The surface this antibody covered was a patch of helices and connecting loops on the calponin-homology domain of mouse gamma-parvin. It included a largely polar helix face, the loop leading out of that helix, and a neighbouring group of hydrophobic side chains.

Target sequence: HAVQEAIVSFVNQKLERLGLSVQSLDTQFADGVILLLLIGQLEGFFLHLKEFYLTPSSPTEMLHNVTLALDLLKDEGLFSYPVNPEDIVNKDAKSTLRILYSLFQKHS

Starting antibody Fv, heavy and light variable domains: VH: EVQLVESGAEVKKPGSSVKVSCKASGYTFRIGAIHWVRQAPGQGLEWMGGIPLILGTTYYAQKFQGRVTITADESTSTAYMELSSLRSEDTAVYYCARADSEGDMFRMVWGQGTTVTVSS VL: QSALTQPASVSGSLGQSVTISCTGTSSEVGKHMRVSWYQQHPGKAPNLMIYETDRQSGVSNRFSGSKSGNTASLTISGLQAEDEADYYCSSLGGDNTYVFGGGTKLTVL

Computed backbone of the complex, before any changes:
Amino acid sequence: HAVQEAIVSFVNQKLERLGLSVQSLDTQFADGVILLLLIGQLEGFFLHLKEFYLTPSSPTEMLHNVTLALDLLKDEGLFSYPVNPEDIVNKDAKSTLRILYSLFQKHS
Amino acid sequence: EVQLVESGAEVKKPGSSVKVSCKASGYTFRIGAIHWVRQAPGQGLEWMGGIPLILGTTYYAQKFQGRVTITADESTSTAYMELSSLRSEDTAVYYCARADSEGDMFRMVWGQGTTVTVSS
Amino acid sequence: QSALTQPASVSGSLGQSVTISCTGTSSEVGKHMRVSWYQQHPGKAPNLMIYETDRQSGVSNRFSGSKSGNTASLTISGLQAEDEADYYCSSLGGDNTYVFGGGTKLTVL
Repeated sequence: HAVQEAIVSFVNQKLERLGLSVQSLDTQFADGVILLLLIGQLEGFFLHLKEFYLTPSSPTEMLHNVTLALDLLKDEGLFSYPVNPEDIVNKDAKSTLRILYSLFQKHS
Repeated sequence: EVQLVESGAEVKKPGSSVKVSCKASGYTFRIGAIHWVRQAPGQGLEWMGGIPLILGTTYYAQKFQGRVTITADESTSTAYMELSSLRSEDTAVYYCARADSEGDMFRMVWGQGTTVTVSS
Repeated sequence: QSALTQPASVSGSLGQSVTISCTGTSSEVGKHMRVSWYQQHPGKAPNLMIYETDRQSGVSNRFSGSKSGNTASLTISGLQAEDEADYYCSSLGGDNTYVFGGGTKLTVL
């Protein structure tokens, strides 16, 4: 709980400049949007809006966003542990937490 | 340098509406968030609402829900706040402020303020 | 929406230190609270001084921010005449709404 609270605080500090925040780590990352925005804040780049779905309307669109996020993390050397993108879309808390904990350790 | 320029002062009658503009210059408008904050004479700061620019979703303080509309136009780098059904209690300075997403530090840049006076 | 409570006024003598508190409404809300501090001189727009513990560019190291539980504190050491101003805390809640504290008038004696 204390580690998860620290990760929420870390995420929200990075999202605050976008006017956004999350309440928890378990459900709000499933569509990939927050994760992509977080990666952009951490690495200092912004994805072109046509490269992902800003308001994904299907599991397929969510899966696209999450897969892109995992590819970006691998390409940047930020996270290479194998995570199934479907687990993120399906709101598996362990898979989501693995990613966020790694980002927290590398950027805090 | 990042700069926010608000529209000029307004004198309004009760029951009317006001629309204040906030034009951004010196950087890319599409990322970050615009917040609207007012300050009645001799009073504190009061957040009215905001718009995360990348999402376009608006959030409003409960007090202003139903009376305030916040929009943004990326093509002109301008955000707008419209407050309807004006009352004398709405007399205040209206600020726009931008949460900045550039660089590693959180930043907040403020416009100069727009005085809105509501009187009969 | 959350509320943030500040003292209405504080005072200190030139060269001394003062601390301004900012307290959230509940311990659960307060532990997730991320606090910004703004300084406002009469007739001017507010100016962001500190986000959490990070001082903005050009802000003197006499200004520091800290947090314990659901209370954030702004400490100003080595008080100078120009520090006389109104100070506001603010926080962005998890529901994407901001709130400002009521403000604290600092008088430098």

Residues are numbered sequentially along each chain, without an antibody numbering scheme. Antibody positions are labelled heavy or light, and all others belong to the target. Each variant added one mutation to the working design, the best so far, and was compared with it. All structures and binding effects here were computed, and none was tested in the lab.

## Variant 1: heavy Asp104

Tyrosine in place of heavy Asp104, in CDR-H3, gave a predicted loss. The aspartate had hydrogen-bonded through its backbone to target Arg17, whereas the tyrosine only grazed Glu43 and Gly44. A side chain can influence where its backbone lies, so the bulky ring may have drawn this part of the loop away from the arginine.

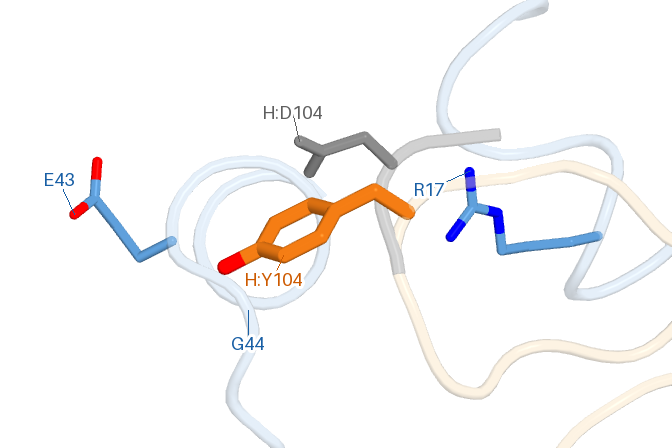
Tyrosine (orange) in place of heavy Asp104 (gray), with target Arg17, Glu43 and Gly44 in blue. Dashes in these pictures mark polar contacts in a single prediction; the discussion ignores those that don't recur across predictions.

## Variant 2: heavy Ser101

With aspartate in place of heavy Ser101, also in CDR-H3, predicted binding was essentially unchanged. Both residues rested against target Arg17, and the aspartate added a backbone hydrogen bond to it. Despite the opposite charges, no salt bridge appeared. The serine stayed.

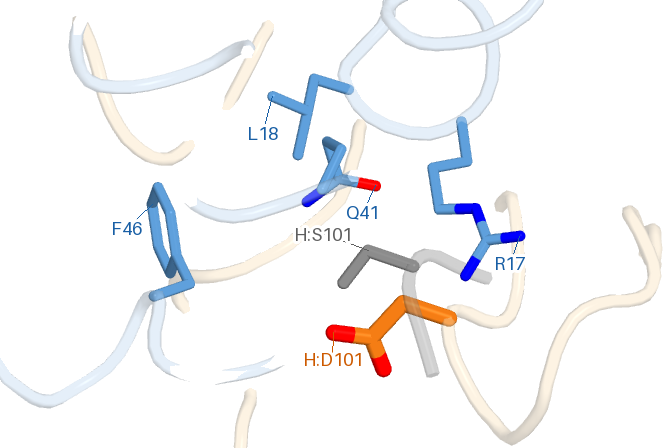
Aspartate in place of heavy Ser101, with target Arg17, Leu18, Gln41 and Phe46.

## Variant 3: heavy Phe106

The modelled interaction got weaker with tryptophan in place of heavy Phe106. This CDR-H3 phenylalanine had lain against target Glu16 and Arg17, whose long side chains offer a ring some nonpolar surface. The variant could not be placed reliably, so a lack of room for the larger ring was only a possible explanation.

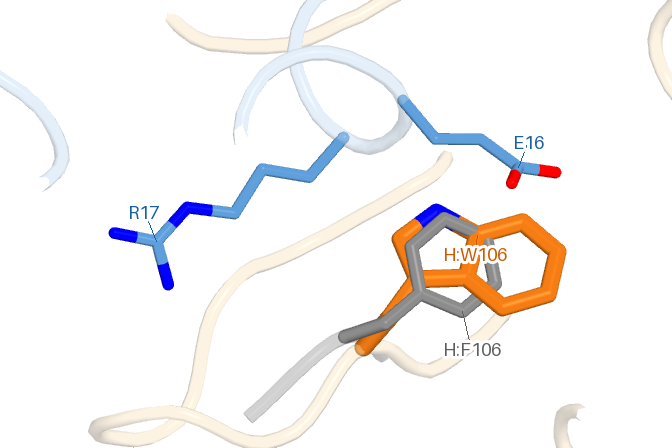
Tryptophan in place of heavy Phe106, with target Glu16 and Arg17.

## Variant 4: heavy Leu55

Lysine in place of heavy Leu55, in CDR-H2, came out behind in the prediction. The leucine had nestled against target Leu20 and Leu54. No trustworthy arrangement emerged for the lysine variant, but bringing a charge up to two hydrophobic side chains would plausibly be costly.

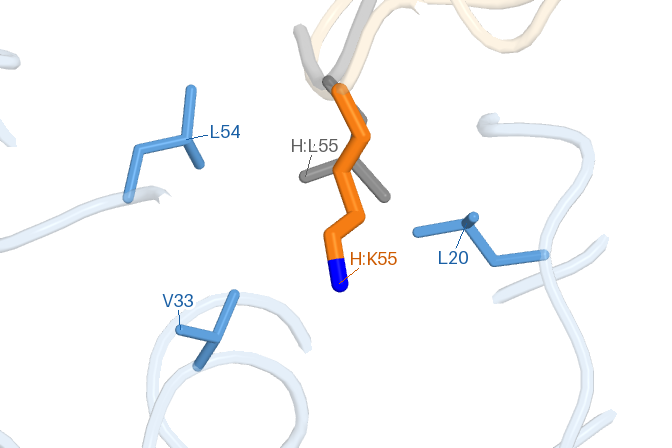
Lysine in place of heavy Leu55, with target Leu20, Val33 and Leu54.

## Variant 5: light His32

Computed binding went down sharply with isoleucine in place of light His32, in CDR-L1. The histidine had only brushed target Val8, and the variant's position on the target was uncertain. So faint a contact did not explain so large a loss.

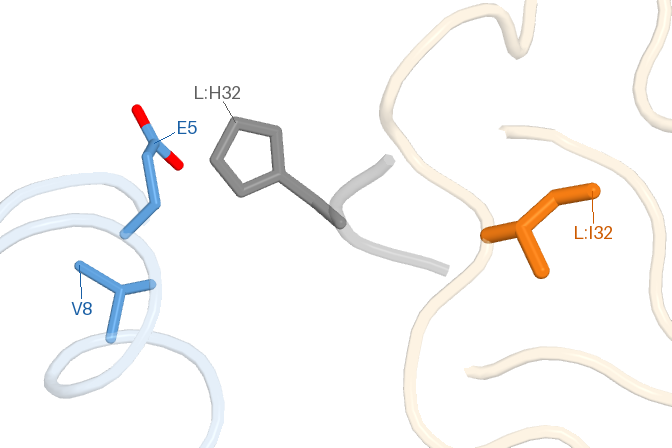
Isoleucine in place of light His32, overlaid on the earlier design's pose, with target Glu5 and Val8.

## Variant 6: light Gly93

Proline in place of light Gly93, in CDR-L3, brought a large predicted loss. The glycine backbone had formed a hydrogen bond with target Ser21, and the variant yielded no dependable complex. Proline lacks an amide hydrogen and restricts backbone angles, so it may have been incompatible with the loop shape behind that bond.

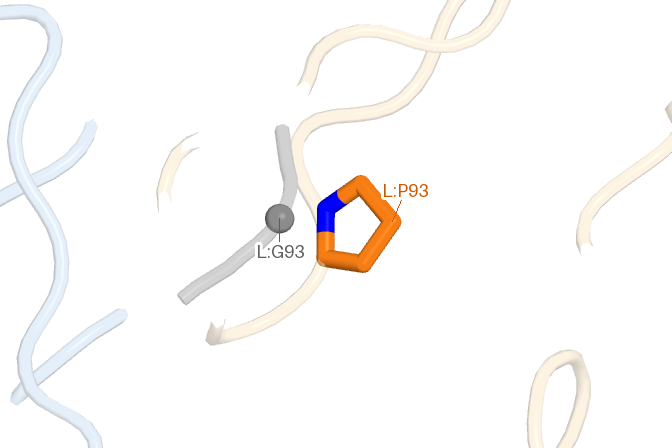
Proline in place of light Gly93, with no target residue near enough to draw.

## Variant 7: heavy Ile31

Asparagine in place of heavy Ile31, in CDR-H1, brought a large predicted gain. The isoleucine had leaned on target Phe46, while the asparagine formed a hydrogen bond with Gln41. A small amide probably suited this partly polar spot better, even though heavy Leu55 lost its contact with target Leu54. This variant became the working design.

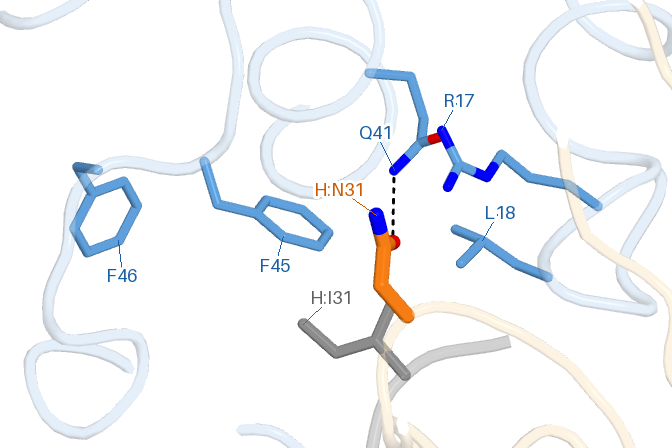
Asparagine in place of heavy Ile31, with target Arg17, Leu18, Gln41, Phe45 and Phe46.

## Variant 8: heavy Gly32

Predicted binding was reduced by glutamate in place of heavy Gly32, the next CDR-H1 residue. The glycine had skimmed target Arg17 and Leu18, and the glutamate only skimmed Arg17, forming no salt bridge. Heavy Ser101 also lost a hydrogen bond to that arginine. Contacts gained elsewhere, with target Glu5, Glu16 and Leu54, apparently did not compensate.

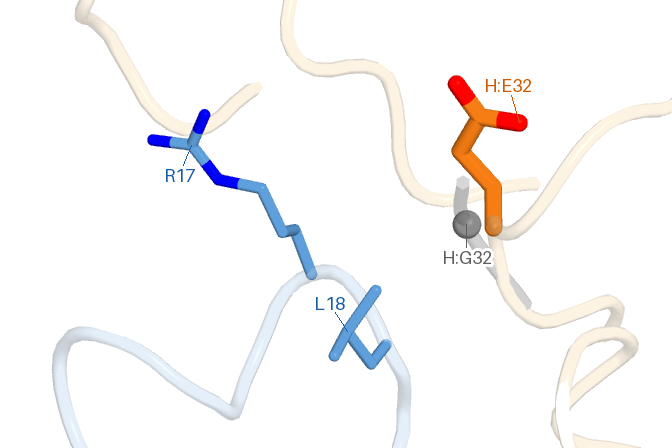
Glutamate in place of heavy Gly32, with target Arg17 and Leu18.

## Variant 9: light Arg34

With leucine in place of light Arg34, in CDR-L1, the modelled interaction got stronger. The arginine had touched target Asn12 and formed a salt bridge with Glu16. The leucine gave up that bridge and lay along the helix against Ser9, Asn12 and Gln13, while light Leu92 gained contact with target Ser21. Close packing seemed to be worth more here than the charge pair, and the leucine was carried forward.

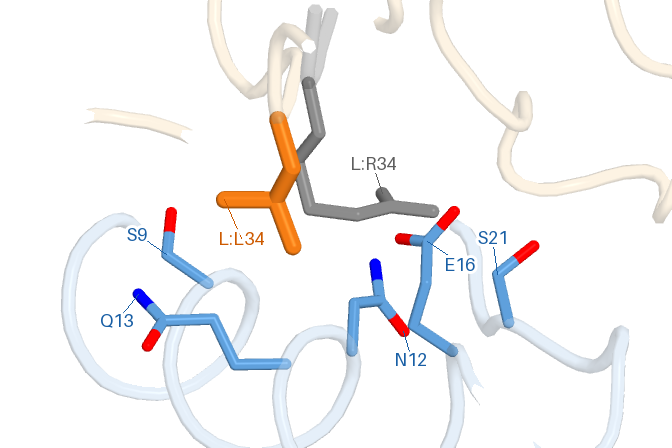
Leucine in place of light Arg34, with target Ser9, Asn12, Gln13, Glu16 and Ser21.

## Variant 10: heavy Ala33

Tyrosine in place of heavy Ala33, in CDR-H1, came out far behind in the prediction. The alanine had shared a backbone-to-backbone hydrogen bond with target Arg17, which requires the two main chains to sit close together. The variant's binding geometry was unresolved, but a large ring may well have obstructed that approach.

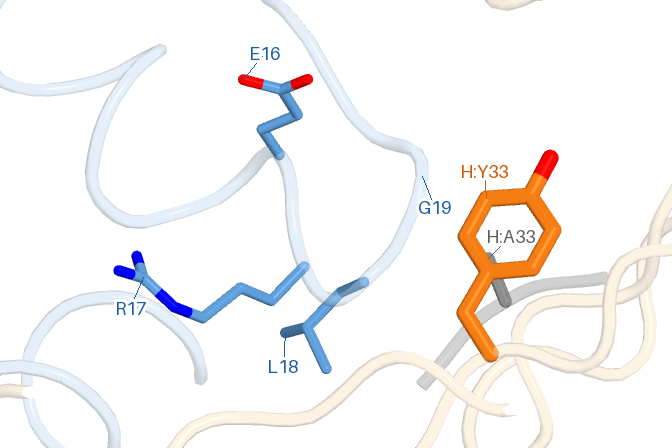
Tyrosine in place of heavy Ala33, with target Glu16, Arg17, Leu18 and Gly19.

## Variant 11: heavy Met105

Computed binding went up with arginine in place of heavy Met105, in CDR-H3. The methionine had made no lasting target contact and the arginine scarcely reached target Arg17, so direct contacts did not explain the gain.

The effect may have come from rearrangement nearby. Heavy Pro52 gained contact with target Gly19, heavy Leu55 with target Leu54, and heavy Asp104 gained a backbone hydrogen bond to target Arg17. That arginine in turn lost its hydrogen bonds to the backbones of heavy Asn31 and heavy Ala33, and its salt bridge with heavy Asp100. The mutation joined the working design.

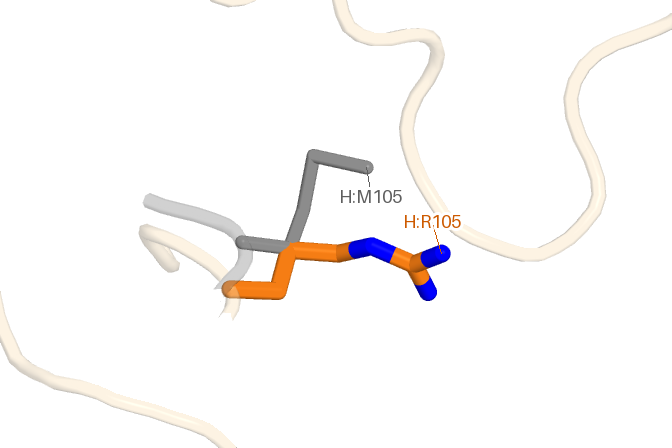
Arginine in place of heavy Met105, with no target residue near enough to draw.

## Variant 12: heavy Asp100

Glycine in place of heavy Asp100, in CDR-H3, made the modelled interaction much weaker. The aspartate had made only glancing contact with target Arg17, as the glycine did with Glu43. However, the antibody shifted on the target: heavy Ala99 came away from Arg17, and light Lys31 and light His32 from Glu5. The aspartate may have supported a loop shape that flexible glycine could not hold.

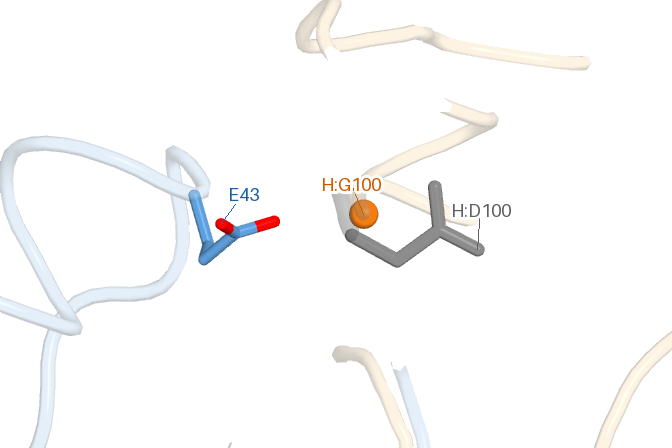
Glycine in place of heavy Asp100, with the old binder overlaid on the new pose and target Glu43 shown.

## Variant 13: heavy Ala99

Serine in place of heavy Ala99, at the start of CDR-H3, came out about level in the prediction. It kept the alanine's packing against target Arg17 and added a hydrogen bond to that residue's backbone. The bond perhaps only repaid the cost of taking a hydroxyl out of water. The working design kept alanine.

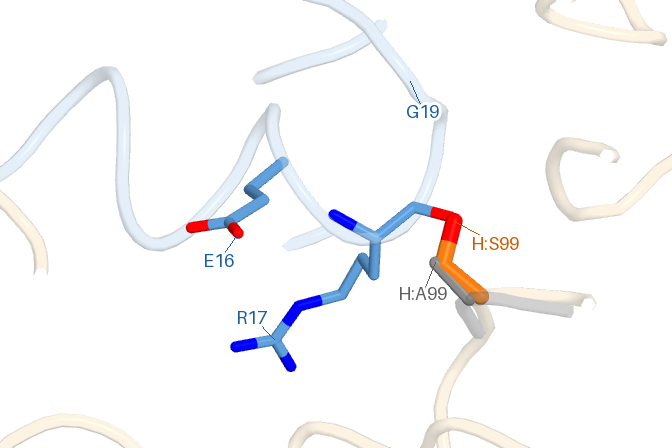
Serine in place of heavy Ala99, with target Glu16, Arg17 and Gly19.

## Variant 14: heavy Asp104

Computed binding held steady with glutamate in place of heavy Asp104. The backbone hydrogen bond to target Arg17, lost with tyrosine, survived here. This suggested that the position could accommodate a slightly longer acid more easily than an aromatic ring. The aspartate was retained.

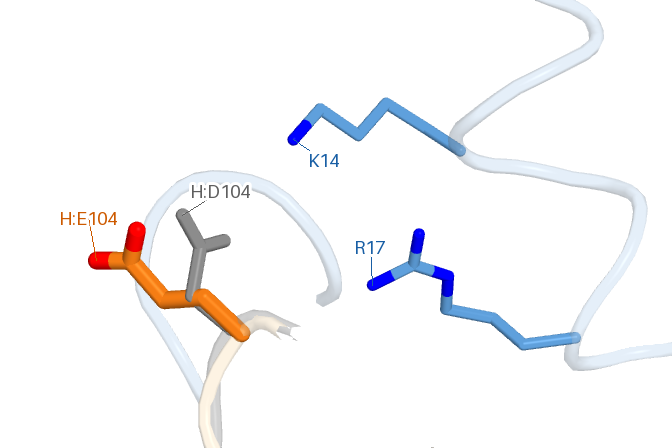
Glutamate in place of heavy Asp104, with target Lys14 and Arg17.

## Variant 15: light Lys31

Glutamine in place of light Lys31, in CDR-L1, left predicted binding about the same and was not adopted. The lysine had rested on target Glu5, which the glutamine hardly reached. Neither that contact nor the positive charge appeared to contribute much.

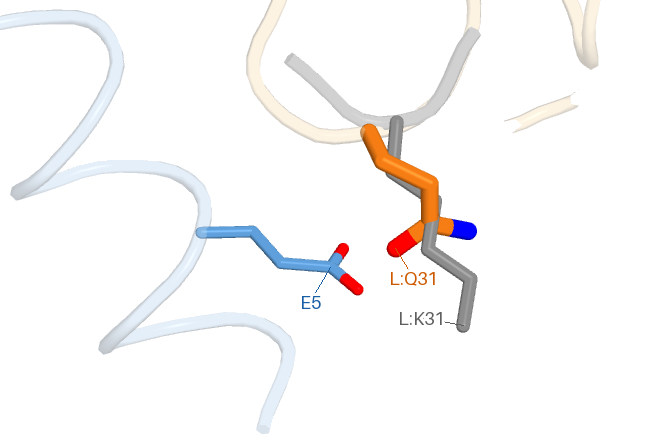
Glutamine in place of light Lys31, with target Glu5.

## Variant 16: light Asp95

There was no clear predicted gain or loss from asparagine in place of light Asp95, in CDR-L3. Both residues sat at the fringe of target Ser21 and Gln23, where the charge seemed to matter little. Light His32 lost contact with target Glu5 at no evident cost. The aspartate stayed.

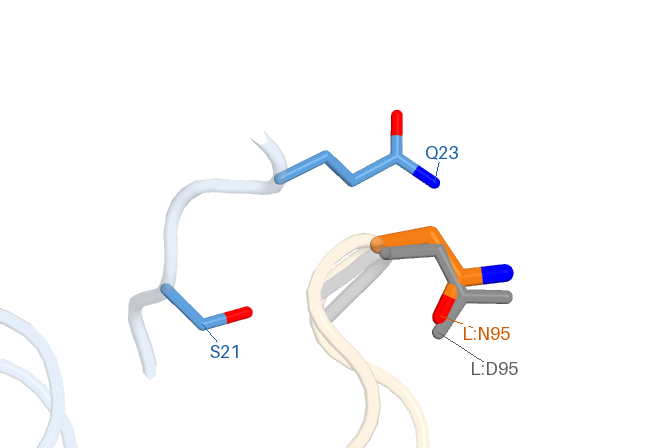
Asparagine in place of light Asp95, with target Ser21 and Gln23.

## Variant 17: heavy Ala99

Tryptophan in place of heavy Ala99 reduced predicted binding. The ring reached target Glu16 as well as Arg17, and heavy Ala33 regained its backbone bond with that arginine. But heavy Asp104 lost its own bond to it, and light His32 left target Glu5. Since serine had been tolerated, bulk was the likelier problem.

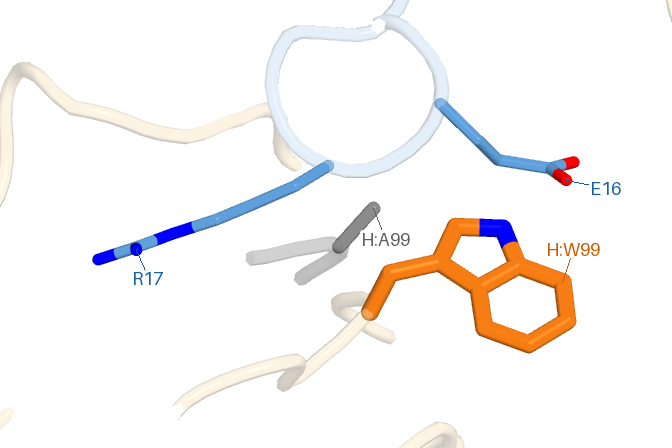
Tryptophan in place of heavy Ala99, with target Glu16 and Arg17.

## Variant 18: light Leu92

With lysine in place of light Leu92, in CDR-L3, computed binding went down. The leucine had fitted against target Glu16 and Ser21. The lysine kept the Glu16 contact, adding a salt bridge to it and a hydrogen bond to the Leu20 backbone, but no longer lay against Ser21.

Elsewhere, target Arg17 returned to heavy Asn31, heavy Ala33 and heavy Asp100 at the expense of heavy Asp104. Heavy Ile54 lost contact with target Phe46, and light His32 with target Glu5. The new polar bonds may not have covered the lost packing and the cost of partly burying a charge.

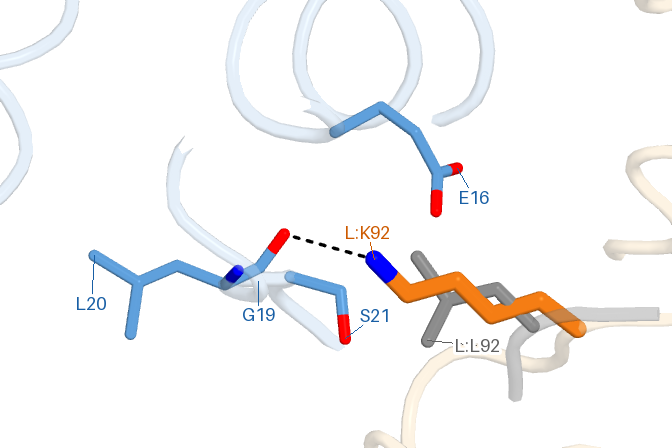
Lysine in place of light Leu92, with target Glu16, Gly19, Leu20 and Ser21.

## The resulting design

The best design was variant 11, combining asparagine in place of heavy Ile31, leucine in place of light Arg34 and arginine in place of heavy Met105. It came out far ahead of the start in the prediction, with a confidently modelled interface.

Its sequences: VH: EVQLVESGAEVKKPGSSVKVSCKASGYTFRNGAIHWVRQAPGQGLEWMGGIPLILGTTYYAQKFQGRVTITADESTSTAYMELSSLRSEDTAVYYCARADSEGDRFRMVWGQGTTVTVSS VL: QSALTQPASVSGSLGQSVTISCTGTSSEVGKHMLVSWYQQHPGKAPNLMIYETDRQSGVSNRFSGSKSGNTASLTISGLQAEDEADYYCSSLGGDNTYVFGGGTKLTVL

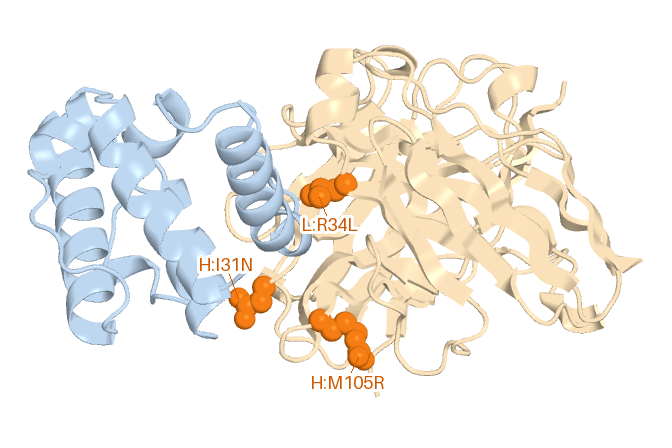
The whole final complex, with the target in pale blue, the antibody in pale orange and the mutated side chains as orange spheres.

## What this target wants from a binder

The predictions favored an interface centred on target Glu16, Arg17 and the loop through Ser21. Around that pair they preferred small residues at heavy 32, 33 and 99, phenylalanine at heavy 106, and an acid over a ring at heavy 104. Light Tyr51 and light Tyr98, neither of which was varied, hydrogen-bonded to target Glu16, while the backbones of light Gly93, Gly94 and Asn96 held target Ser21.

Leucine was favored over a positive side chain at heavy 55, facing the target's leucines, and at light 34 and 92, even where the charge offered a salt bridge. Asparagine was preferred to isoleucine at heavy 31, although in the final model it rested on target Phe46, so its earlier bond to Gln41 may not have been the whole reason. Residues with little direct contact when varied mattered too: the predictions favored aspartate at heavy 100, arginine at heavy 105 and histidine at light 32.

They argued against larger rings near target Arg17, proline at light 93, glycine at heavy 100, and trading a well-packed leucine for lysine.